The target was Fluoroacetyl-CoA-specific thioesterase-like domain-containing protein, from bacteria.

Target sequence: MKPEFKEGLSAEVEKETTEADSAPHLARPVFSTPAMVALMERTSIALLKPYMEEGENSVGAKICVSHIAGTIIGQKVRCKSTVEAIAGRRVTFAVVAYNEKEKIGEGTHERVVIQAKRFAAQ

Starting antibody Fv, with each chain numbered sequentially: VH: QVQLVQSGAEVKKPGASVKVSCKASGYTFTRSYINWMRQAPGQGLEWMGWINANLGTTKYADKFQGRVTFTLDTSISTAYMELSRLRSDDTAVYYCARFDVVTNEGFDYWGQGTLVTVSS VL: DVVMTQSPLSLPVTLGQPASISCRSSQSLEEIGGLFGLHWYLQKPGQSPQLLIYKDSNRFSGVPDRFSGSGSGTDFTLKISRVEAEDVGVYYCMQLLFAPVTFGQGTKLEIK

Co-folded model of the target and the binder:
């Protein structure tokens, strides 16, 4: 990781929710817990990306979140990820998600920074 | 103020198609689903499906799957319902109604209704 | 399909008296966050349905406070504390949690 990488860094991702983010059996699609988790993971990956060195990547190690409010598909959602702790290659993120009205979820995500397999083809 | 204005009454023969329009005003059209209901003379309300006015995605009640199509013209804040292969038991008043995804207050505003009469 | 069963189907009421309409769903309408629930509509003679109560107990804008909704799960009630002449029409309950969206059969309220 580049030397500028430190605790307190953050990133934010916004997306428009679609039926792909929902359980299909409902009369109206609702933004699913798995889709919220995916947004939180994507936001944490986006946070890391500017600080990655050549050949580095990350893998998800843990997700622990509460889904505390529902969201009708067709709203925008946004997630903020903040670096809460760094322990060697392990990074812990505080993650919070919102819809257009309120906070919908919060918790922690852990990623492990790894050396990806060789990019010899490059 | 929110308003939904539907196209006028239609008389059709069995086997024909009908296309009903629903023009919205007074709110952000793309923030809503447009739901379609019908009501046969002297009977209750029946849901036909919805269209997401932002995404253009649809859900049809199984009873109407393959006969009904919902479309949009977002440039004029208008939704359309087309029902094909009409039968005499399709005679009903057809309603559009709004569902705003942010307020989430159910079908809060309805069009005035469009009578479709199917007779041989 | 979720069946919505209203009772009574016919409700003659004396002006100024209370009225009560029951709606029962064949499946529970409880869900996390309270996003959906049960809705009540009035269709006055010759008019489109109009929203009265959304998500069990919330009065829609402009609805008089003599209308109240209650209940949860499978059992819901609409009450009118004092019936007025303008309250005549057919009342429908509706669920929009499960596809297809379904309505009760209607309760026709009339003045005696």
């Amino acid at each position: 990781m580049k030397p500028e990488f430190k605790e307190g860094l953050s990133a934010e991702v916004e997306k428009e929710t679609t039926e792909a983010d929902s359980a299909p059996h409902l009369a109206r699609p609702v933004f699913s817990t798995p889709a919220m988790v995916a947004l939180m993971e994507r936001t944490s990956i986006a946070l890391l990306k500017p600080y990655m060195e050549e050949g580095e990547n990350s893998v998800g190690a843990k997700i622990c979140v509460s889904h505390i409010a529902g969201t009708i598909i067709g709203q925008k959602v946004r997630c903020k990820s903040t670096v809460e702790a760094i322990a060697g290659r392990r990074v812990t993120f505080a993650v919070v998600a919102y819809n257009e009205k309120e906070k919908i979820g919060e918790g922690t995500h852990e990623r492990v920074v790894i050396q990806a397999k060789r990019f010899a083809a490059q | 103020q929110v308003q939904l204005v539907q196209s006028g009454a239609e008389v059709k023969k069995p086997g024909a198609s009908v296309k009903v329009s629903c023009k919205a005003s007074g709110y952000t059209f793309t923030r809503s689903y447009i739901n379609w209901m019908r009501q046969a003379p002297g009977q209750g309300l029946e849901w036909m499906g919805w269209i997401n006015a932002n995404l253009g995605t649809t859900k049809y009640a199984d009873k109407f799957q393959g006969r009904v199509t919902f479309t949009l013209d977002t440039s004029i804040s208008t939704a359309y319902m087309e029902l094909s292969r009409l039968r005499s038991d399709d005679t009903a008043v057809y309603y559009c109604a709004r569902f705003d995804v942010v307020t989430n207050e159910g079908f809060d505003y309805w069009g005035q209704g469009t009578l479709v009469t199917v007779s041989s | 399909d979720v069946v919505m069963t209203q009772s009574p189907l016919s409700l003659p009421v004396t002006l100024g008296q209370p009225a009560s309409i029951s709606c029962r769903s064949s499946q529970s309408l409880e869900e996390i966050g309270g996003l959906f629930g049960l809705h009540w509509y009035l269709q006055k003679p010759g008019q489109s349905p109009q929203l009265l109560i959304y998500k069990d107990s919330n009065r829609f804008s402009g609805v008089p406070d003599r209308f109240s909704g209650s209940g949860s799960g499978t059992d819901f009630t609409l009450k009118i504390s004092r019936v007025e002449a303008e309250d005549v029409g057919v009342y429908y309950c509706m669920q929009l949690l499960f596809a297809p969206v379904t309505f009760g059969q209607g309760t026709k309220l009339e003045i005696k």

All structures and outcomes described here were predicted by a model, and none was measured in an experiment.

## Round 1: heavy-chain 57 and light-chain 97

Heavy-chain T57K together with light-chain L97M left predicted binding about unchanged. In CDR-H2, threonine had both touched target E19 and hydrogen-bonded to it. Lysine stayed against E19 but lost the hydrogen bond, and no salt bridge appeared despite the opposite charges. In CDR-L3, methionine kept the backbone hydrogen bond to target A27, a bond that needs no particular side chain. The starting design remained the template, the best design so far and the basis for the next change.

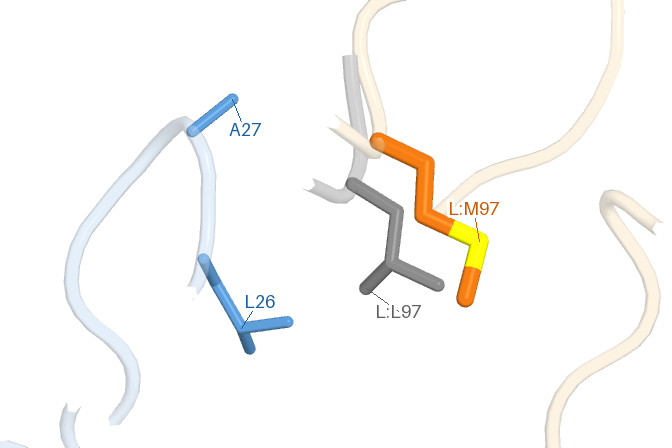
Light-chain L97M is shown beside target L26 and A27, with the old side chain in gray, the new one in orange and target residues in blue. In every panel, a dashed line is a polar contact in that particular model; only those that persist from model to model count as bonds in the text.

## Round 2: light-chain 96

Light-chain L96E was predicted to improve binding. This CDR-L3 leucine had rested against target R28, and glutamate turned that contact into a salt bridge. R28 also gained contact with heavy-chain Y33 and lost it with light-chain F36. The likely benefit was that a positive charge at the interface now had a negative partner in place of a hydrocarbon. The change was carried into the template.

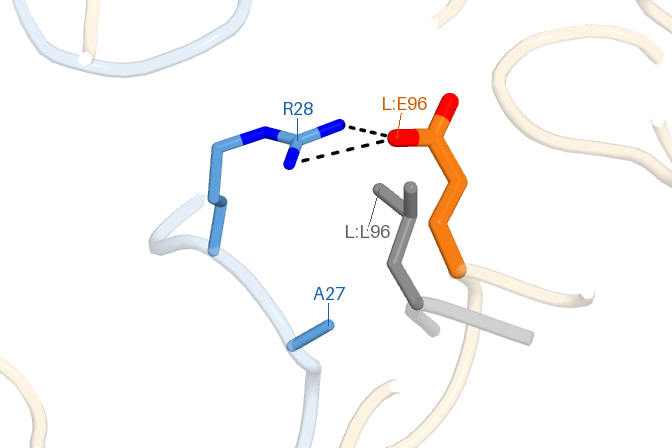
Light-chain L96E is shown with target A27 and R28.

## Round 3: heavy-chain 55

The calculation disfavored heavy-chain L55I. Leucine, in CDR-H2, had only grazed target T17, T18 and I73, and isoleucine brushed I73 alone. Elsewhere, heavy-chain N54 lost its hydrogen bond to target E16, heavy-chain V102 left target E100, and light-chain L35 left target I72. Isoleucine branches closer to the backbone and may have shifted how the loop sat on the target. The template kept leucine.

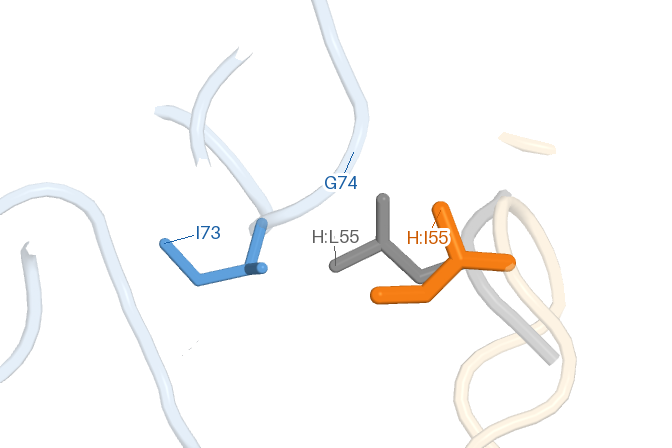
Heavy-chain L55I is shown near target I73 and G74, with the old binder laid onto the new pose.

## Round 4: light-chain 96

With light-chain E96Y, predicted binding was reduced. Tyrosine lay against target A27 and R28 but could not form the salt bridge, and heavy-chain Y33 and W50 both lost contact with R28. Since glutamate had outperformed both leucine and tyrosine, charge pairing appeared to matter more here than nonpolar or aromatic contact. Glutamate stayed.

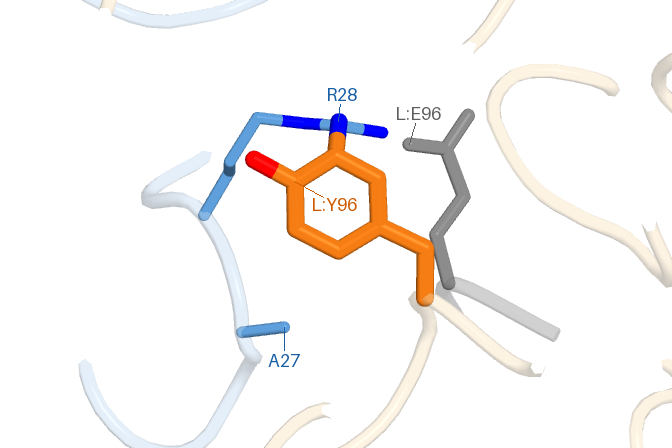
Light-chain E96Y is drawn alongside target A27 and R28.

## Round 5: heavy-chain 33 and light-chain 32

Combining heavy-chain Y33F with light-chain I32L was predicted to impair binding. In CDR-H1, tyrosine had sat against target R28 and I72 while hydrogen-bonding to the backbone of I73. Phenylalanine kept the ring contacts and touched target P29, but lacked the hydroxyl for that bond. Light-chain position 32, in CDR-L1, had no consistent target contact with either residue. The uncompensated loss of the hydrogen bond was the more plausible cause, although the changes were not tested separately. Neither was kept.

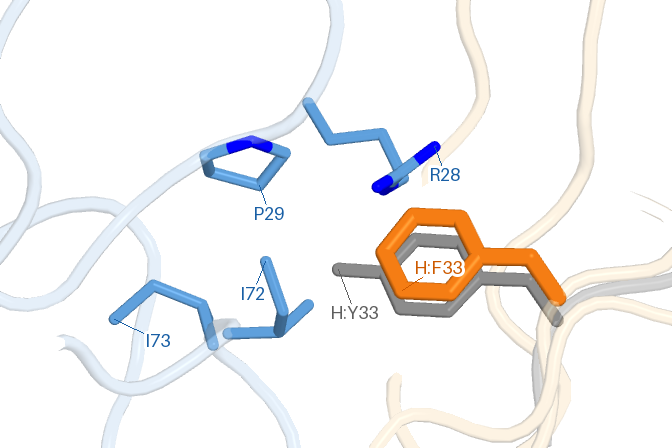
Heavy-chain Y33F is shown among target R28, P29, I72 and I73.

## Round 6: light-chain 97

Predicted binding was essentially unchanged by light-chain L97I. Isoleucine gave up leucine's contact with target L26 but preserved the backbone hydrogen bond to A27. As with methionine earlier, this suggested that the position contributed mainly through its backbone. The template stayed as it was.

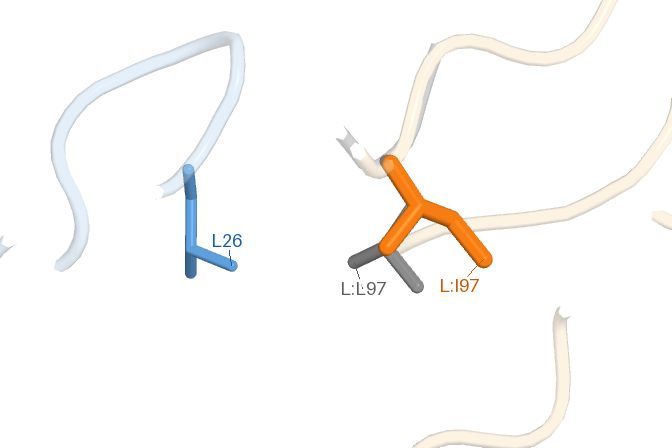
Light-chain L97I appears next to target L26.

## Round 7: heavy-chain 33 and light-chain 97

Heavy-chain Y33E with light-chain L97A was neither favored nor disfavored by the calculation. Glutamate lost tyrosine's contact with target I72 and its hydrogen bond to I73, but remained against R28 and formed a salt bridge with it. Alanine retained the backbone bond to target A27. In CDR-H3, heavy-chain N104 came against target I72, while heavy-chain V101 lost its packing against Q75. The salt bridge may have offset the lost hydrogen bond, a trade that phenylalanine could not make. The pair was not carried forward.

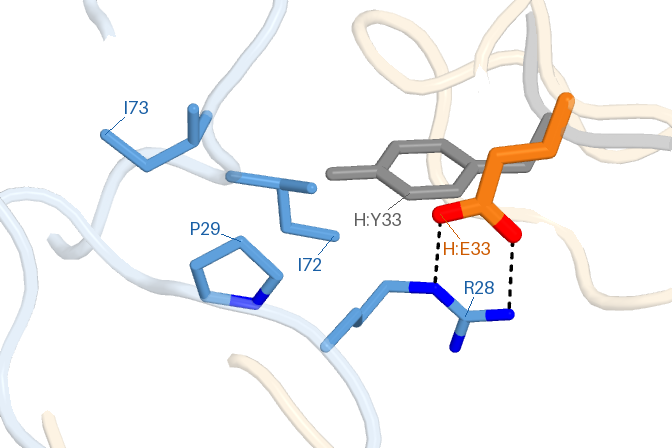
Heavy-chain Y33E is drawn with target R28, P29, I72 and I73.

## Round 8: light-chain 36

Light-chain F36D made little difference to predicted binding. The CDR-L1 phenylalanine had covered the nonpolar target residues L26, V30 and I72, whereas aspartate formed a salt bridge with R28. Hydrogen bonds also appeared from heavy-chain N52 to the backbone of target I73, and between the backbones of light-chain G33 and target G70. The polar gains seemed to roughly balance the lost hydrophobic contact. Phenylalanine remained in the template.

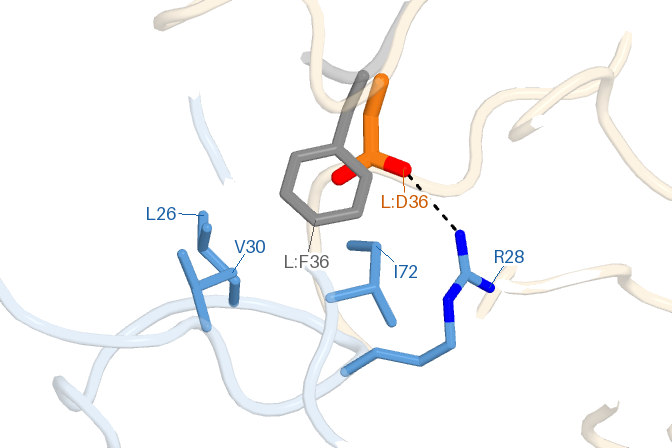
Light-chain F36D is shown with target L26, R28, V30 and I72.

## Round 9: heavy-chain 54 and light-chain 29

The calculation favored heavy-chain N54K combined with light-chain L29V. In CDR-H2, lysine replaced asparagine's hydrogen bond to target E16 with a salt bridge and kept the bond to the backbone of G74. Light-chain position 29, in CDR-L1, made no lasting target contact before or after. Heavy-chain K59 also gained contact with target A27, as did light-chain F98 with target L26. The new charge pair was the most direct explanation, but an indirect effect of the valine could not be excluded. Both changes entered the template.

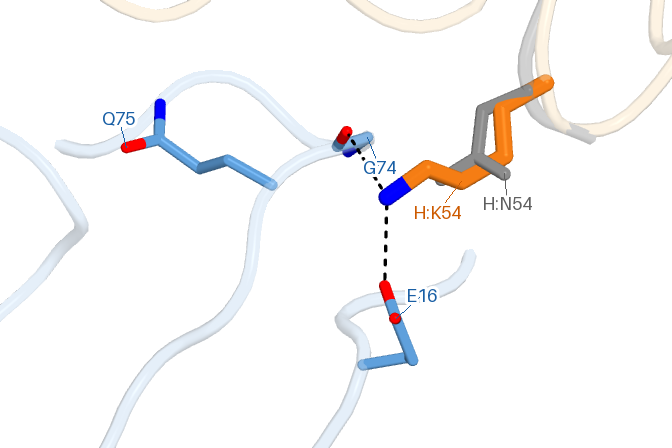
Heavy-chain N54K is shown beside target E16, G74 and Q75.

## Round 10: heavy-chain 102

Heavy-chain V102D reduced predicted binding. The CDR-H3 valine had rested against target E100 and K101. Aspartate made a backbone hydrogen bond to K101 but brought its negative charge close to E100. Heavy-chain R31 gained a salt bridge to target E100 and a hydrogen bond to G74, and heavy-chain N104 reached target I72. However, heavy-chain Y33 lost contact with target R28 and I72, and heavy-chain W50 with R28. Repulsion and loosened aromatic packing probably outweighed the gains, and valine was retained.

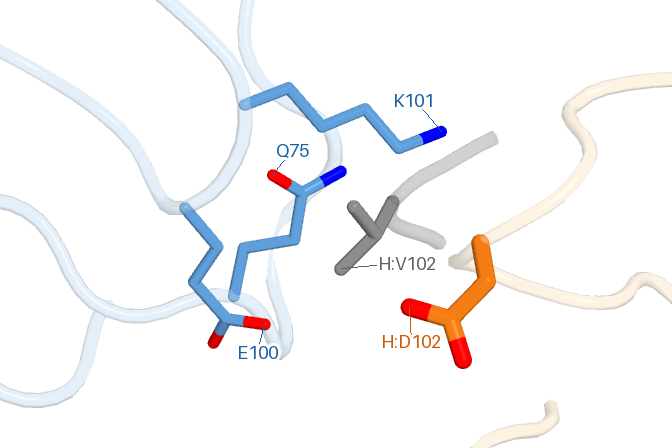
Heavy-chain V102D is drawn near target Q75, E100 and K101.

## Round 11: heavy-chain 104

Heavy-chain N104E was disfavored by the calculation. The CDR-H3 asparagine had scarcely reached target K101, while glutamate formed a salt bridge with it, hydrogen-bonded to Q75 and lay against I72. The only contact lost was between light-chain F98 and target L26, so the contacts did not explain the result. The template kept asparagine.

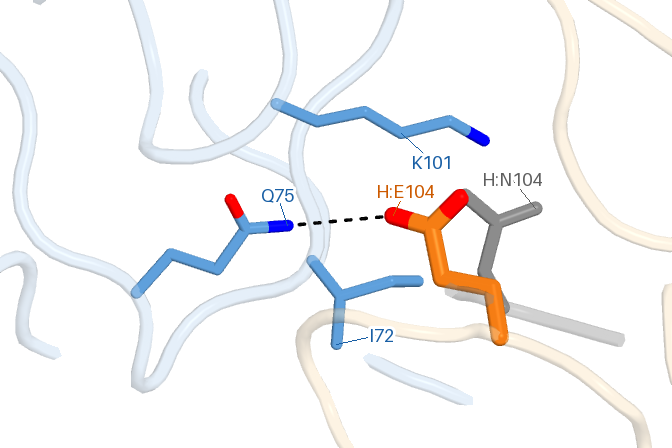
Heavy-chain N104E appears with target I72, Q75 and K101.

## Round 12: heavy-chain 33 and 52

Heavy-chain Y33W/N52W was predicted to impair binding severely. Tryptophan at position 33 still met target R28 and P29 but lost the I72 contact and the I73 hydrogen bond. At position 52 in CDR-H2, tryptophan pressed against target I73 and G74, which asparagine had only skimmed. Heavy-chain K54 lost its bond to target G74, heavy-chain K59 left A27, and light-chain F36 left L26. Two bulky rings may have crowded this stretch of the target, though the cost could not be assigned to either alone. Both were discarded.

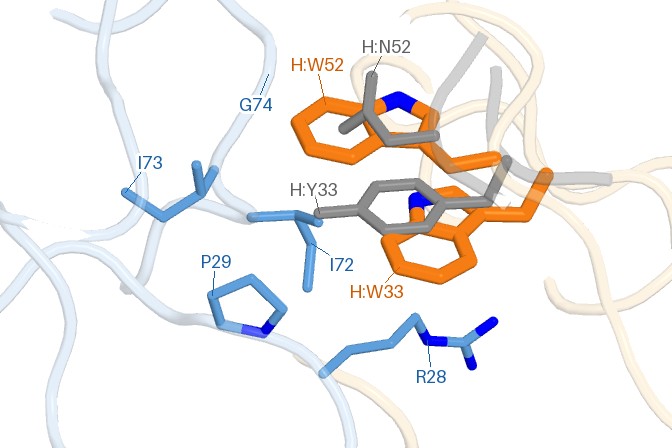
Heavy-chain Y33W/N52W is shown with target R28, P29, I72, I73 and G74.

## Round 13: heavy-chain 57

Predicted binding was reduced by heavy-chain T57H. Like threonine, histidine touched target E19 and hydrogen-bonded to it, so the local contacts offered no explanation. Heavy-chain K59 lost contact with target A27, and light-chain F98 with L26, which might reflect a small shift in the complex. Size alone seemed an unlikely cause, since lysine had been tolerated in round 1. Threonine stayed.

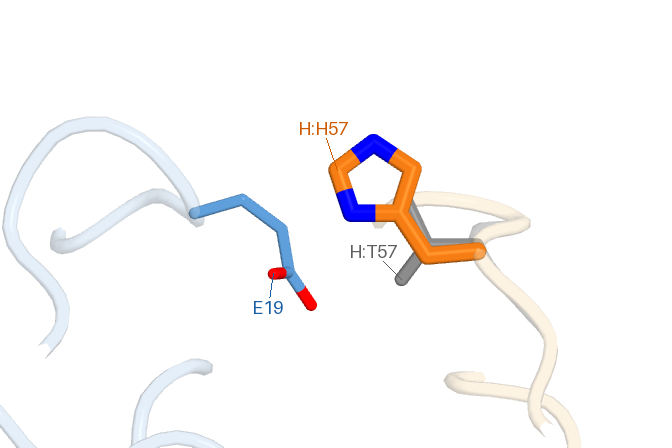
Heavy-chain T57H is drawn next to target E19.

## Round 14: light-chain 33

Light-chain G33L improved predicted binding. The CDR-L1 glycine had offered only a backbone hydrogen bond to the backbone of target G70. Leucine preserved that bond and laid its side chain against target I68 and A69. The benefit probably came from covering additional nonpolar surface without giving up an existing interaction. The change joined the template.

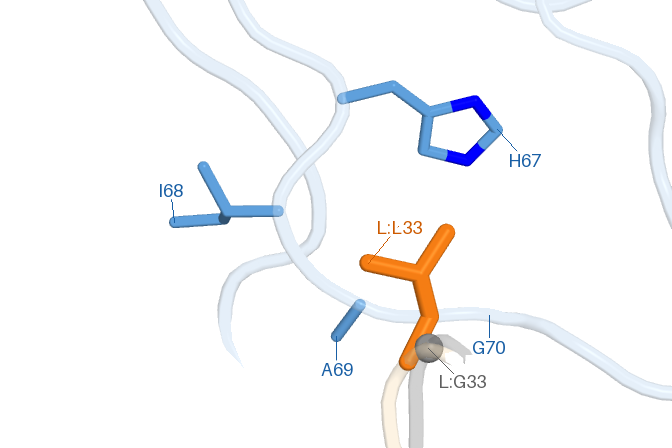
Light-chain G33L is shown along target H67, I68, A69 and G70.

## The resulting design

The best design came from round 14 and carried heavy-chain N54K and light-chain L29V/G33L/L96E. The calculation favored it by a large margin over the start, and its interface was predicted with confidence.

Final sequence: VH: QVQLVQSGAEVKKPGASVKVSCKASGYTFTRSYINWMRQAPGQGLEWMGWINAKLGTTKYADKFQGRVTFTLDTSISTAYMELSRLRSDDTAVYYCARFDVVTNEGFDYWGQGTLVTVSS VL: DVVMTQSPLSLPVTLGQPASISCRSSQSVEEILGLFGLHWYLQKPGQSPQLLIYKDSNRFSGVPDRFSGSGSGTDFTLKISRVEAEDVGVYYCMQELFAPVTFGQGTKLEIK

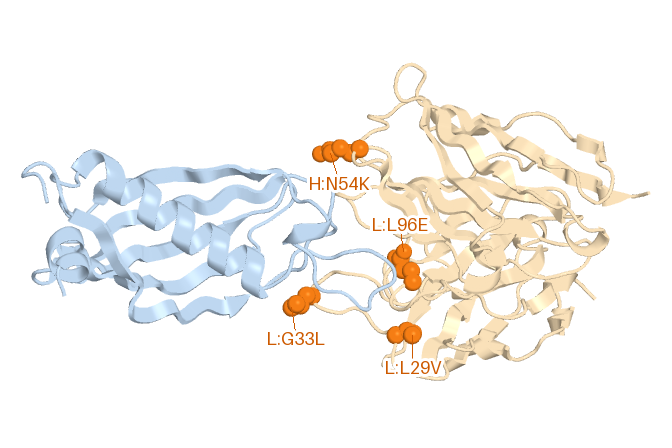
The whole final complex is shown with the target in pale blue, the binder in pale orange and the side chains that differ from the start as orange spheres.

## What the predictions favored

The modelled interface centered on two target loops, L26 to V30 and I68 to G74. At target R28, the predictions favored glutamate at light-chain 96, with the aromatic heavy-chain Y33, W50 and F99 also against the arginine. Further acidic partners for R28, at heavy-chain 33 or light-chain 36, brought no net gain in the designs tried. Tyrosine suited heavy-chain 33, apparently because it combined ring packing with a hydrogen bond to target I73.

The target's nonpolar surface was covered by light-chain L35 and F36 and heavy-chain V101, and extending that cover to I68 and A69 with leucine at light-chain 33 was favored. Lysine at heavy-chain 54, facing target E16, was favored in combination with light-chain L29V. Light-chain 97 accepted several side chains while its backbone stayed bonded to target A27.

The predictions argued against acidic residues at heavy-chain 102, beside target E100, and at heavy-chain 104, even though a salt bridge formed there. They also favored keeping heavy-chain L55 over isoleucine and T57 over histidine. The clearest thing to avoid was the pair of tryptophans at heavy-chain 33 and 52.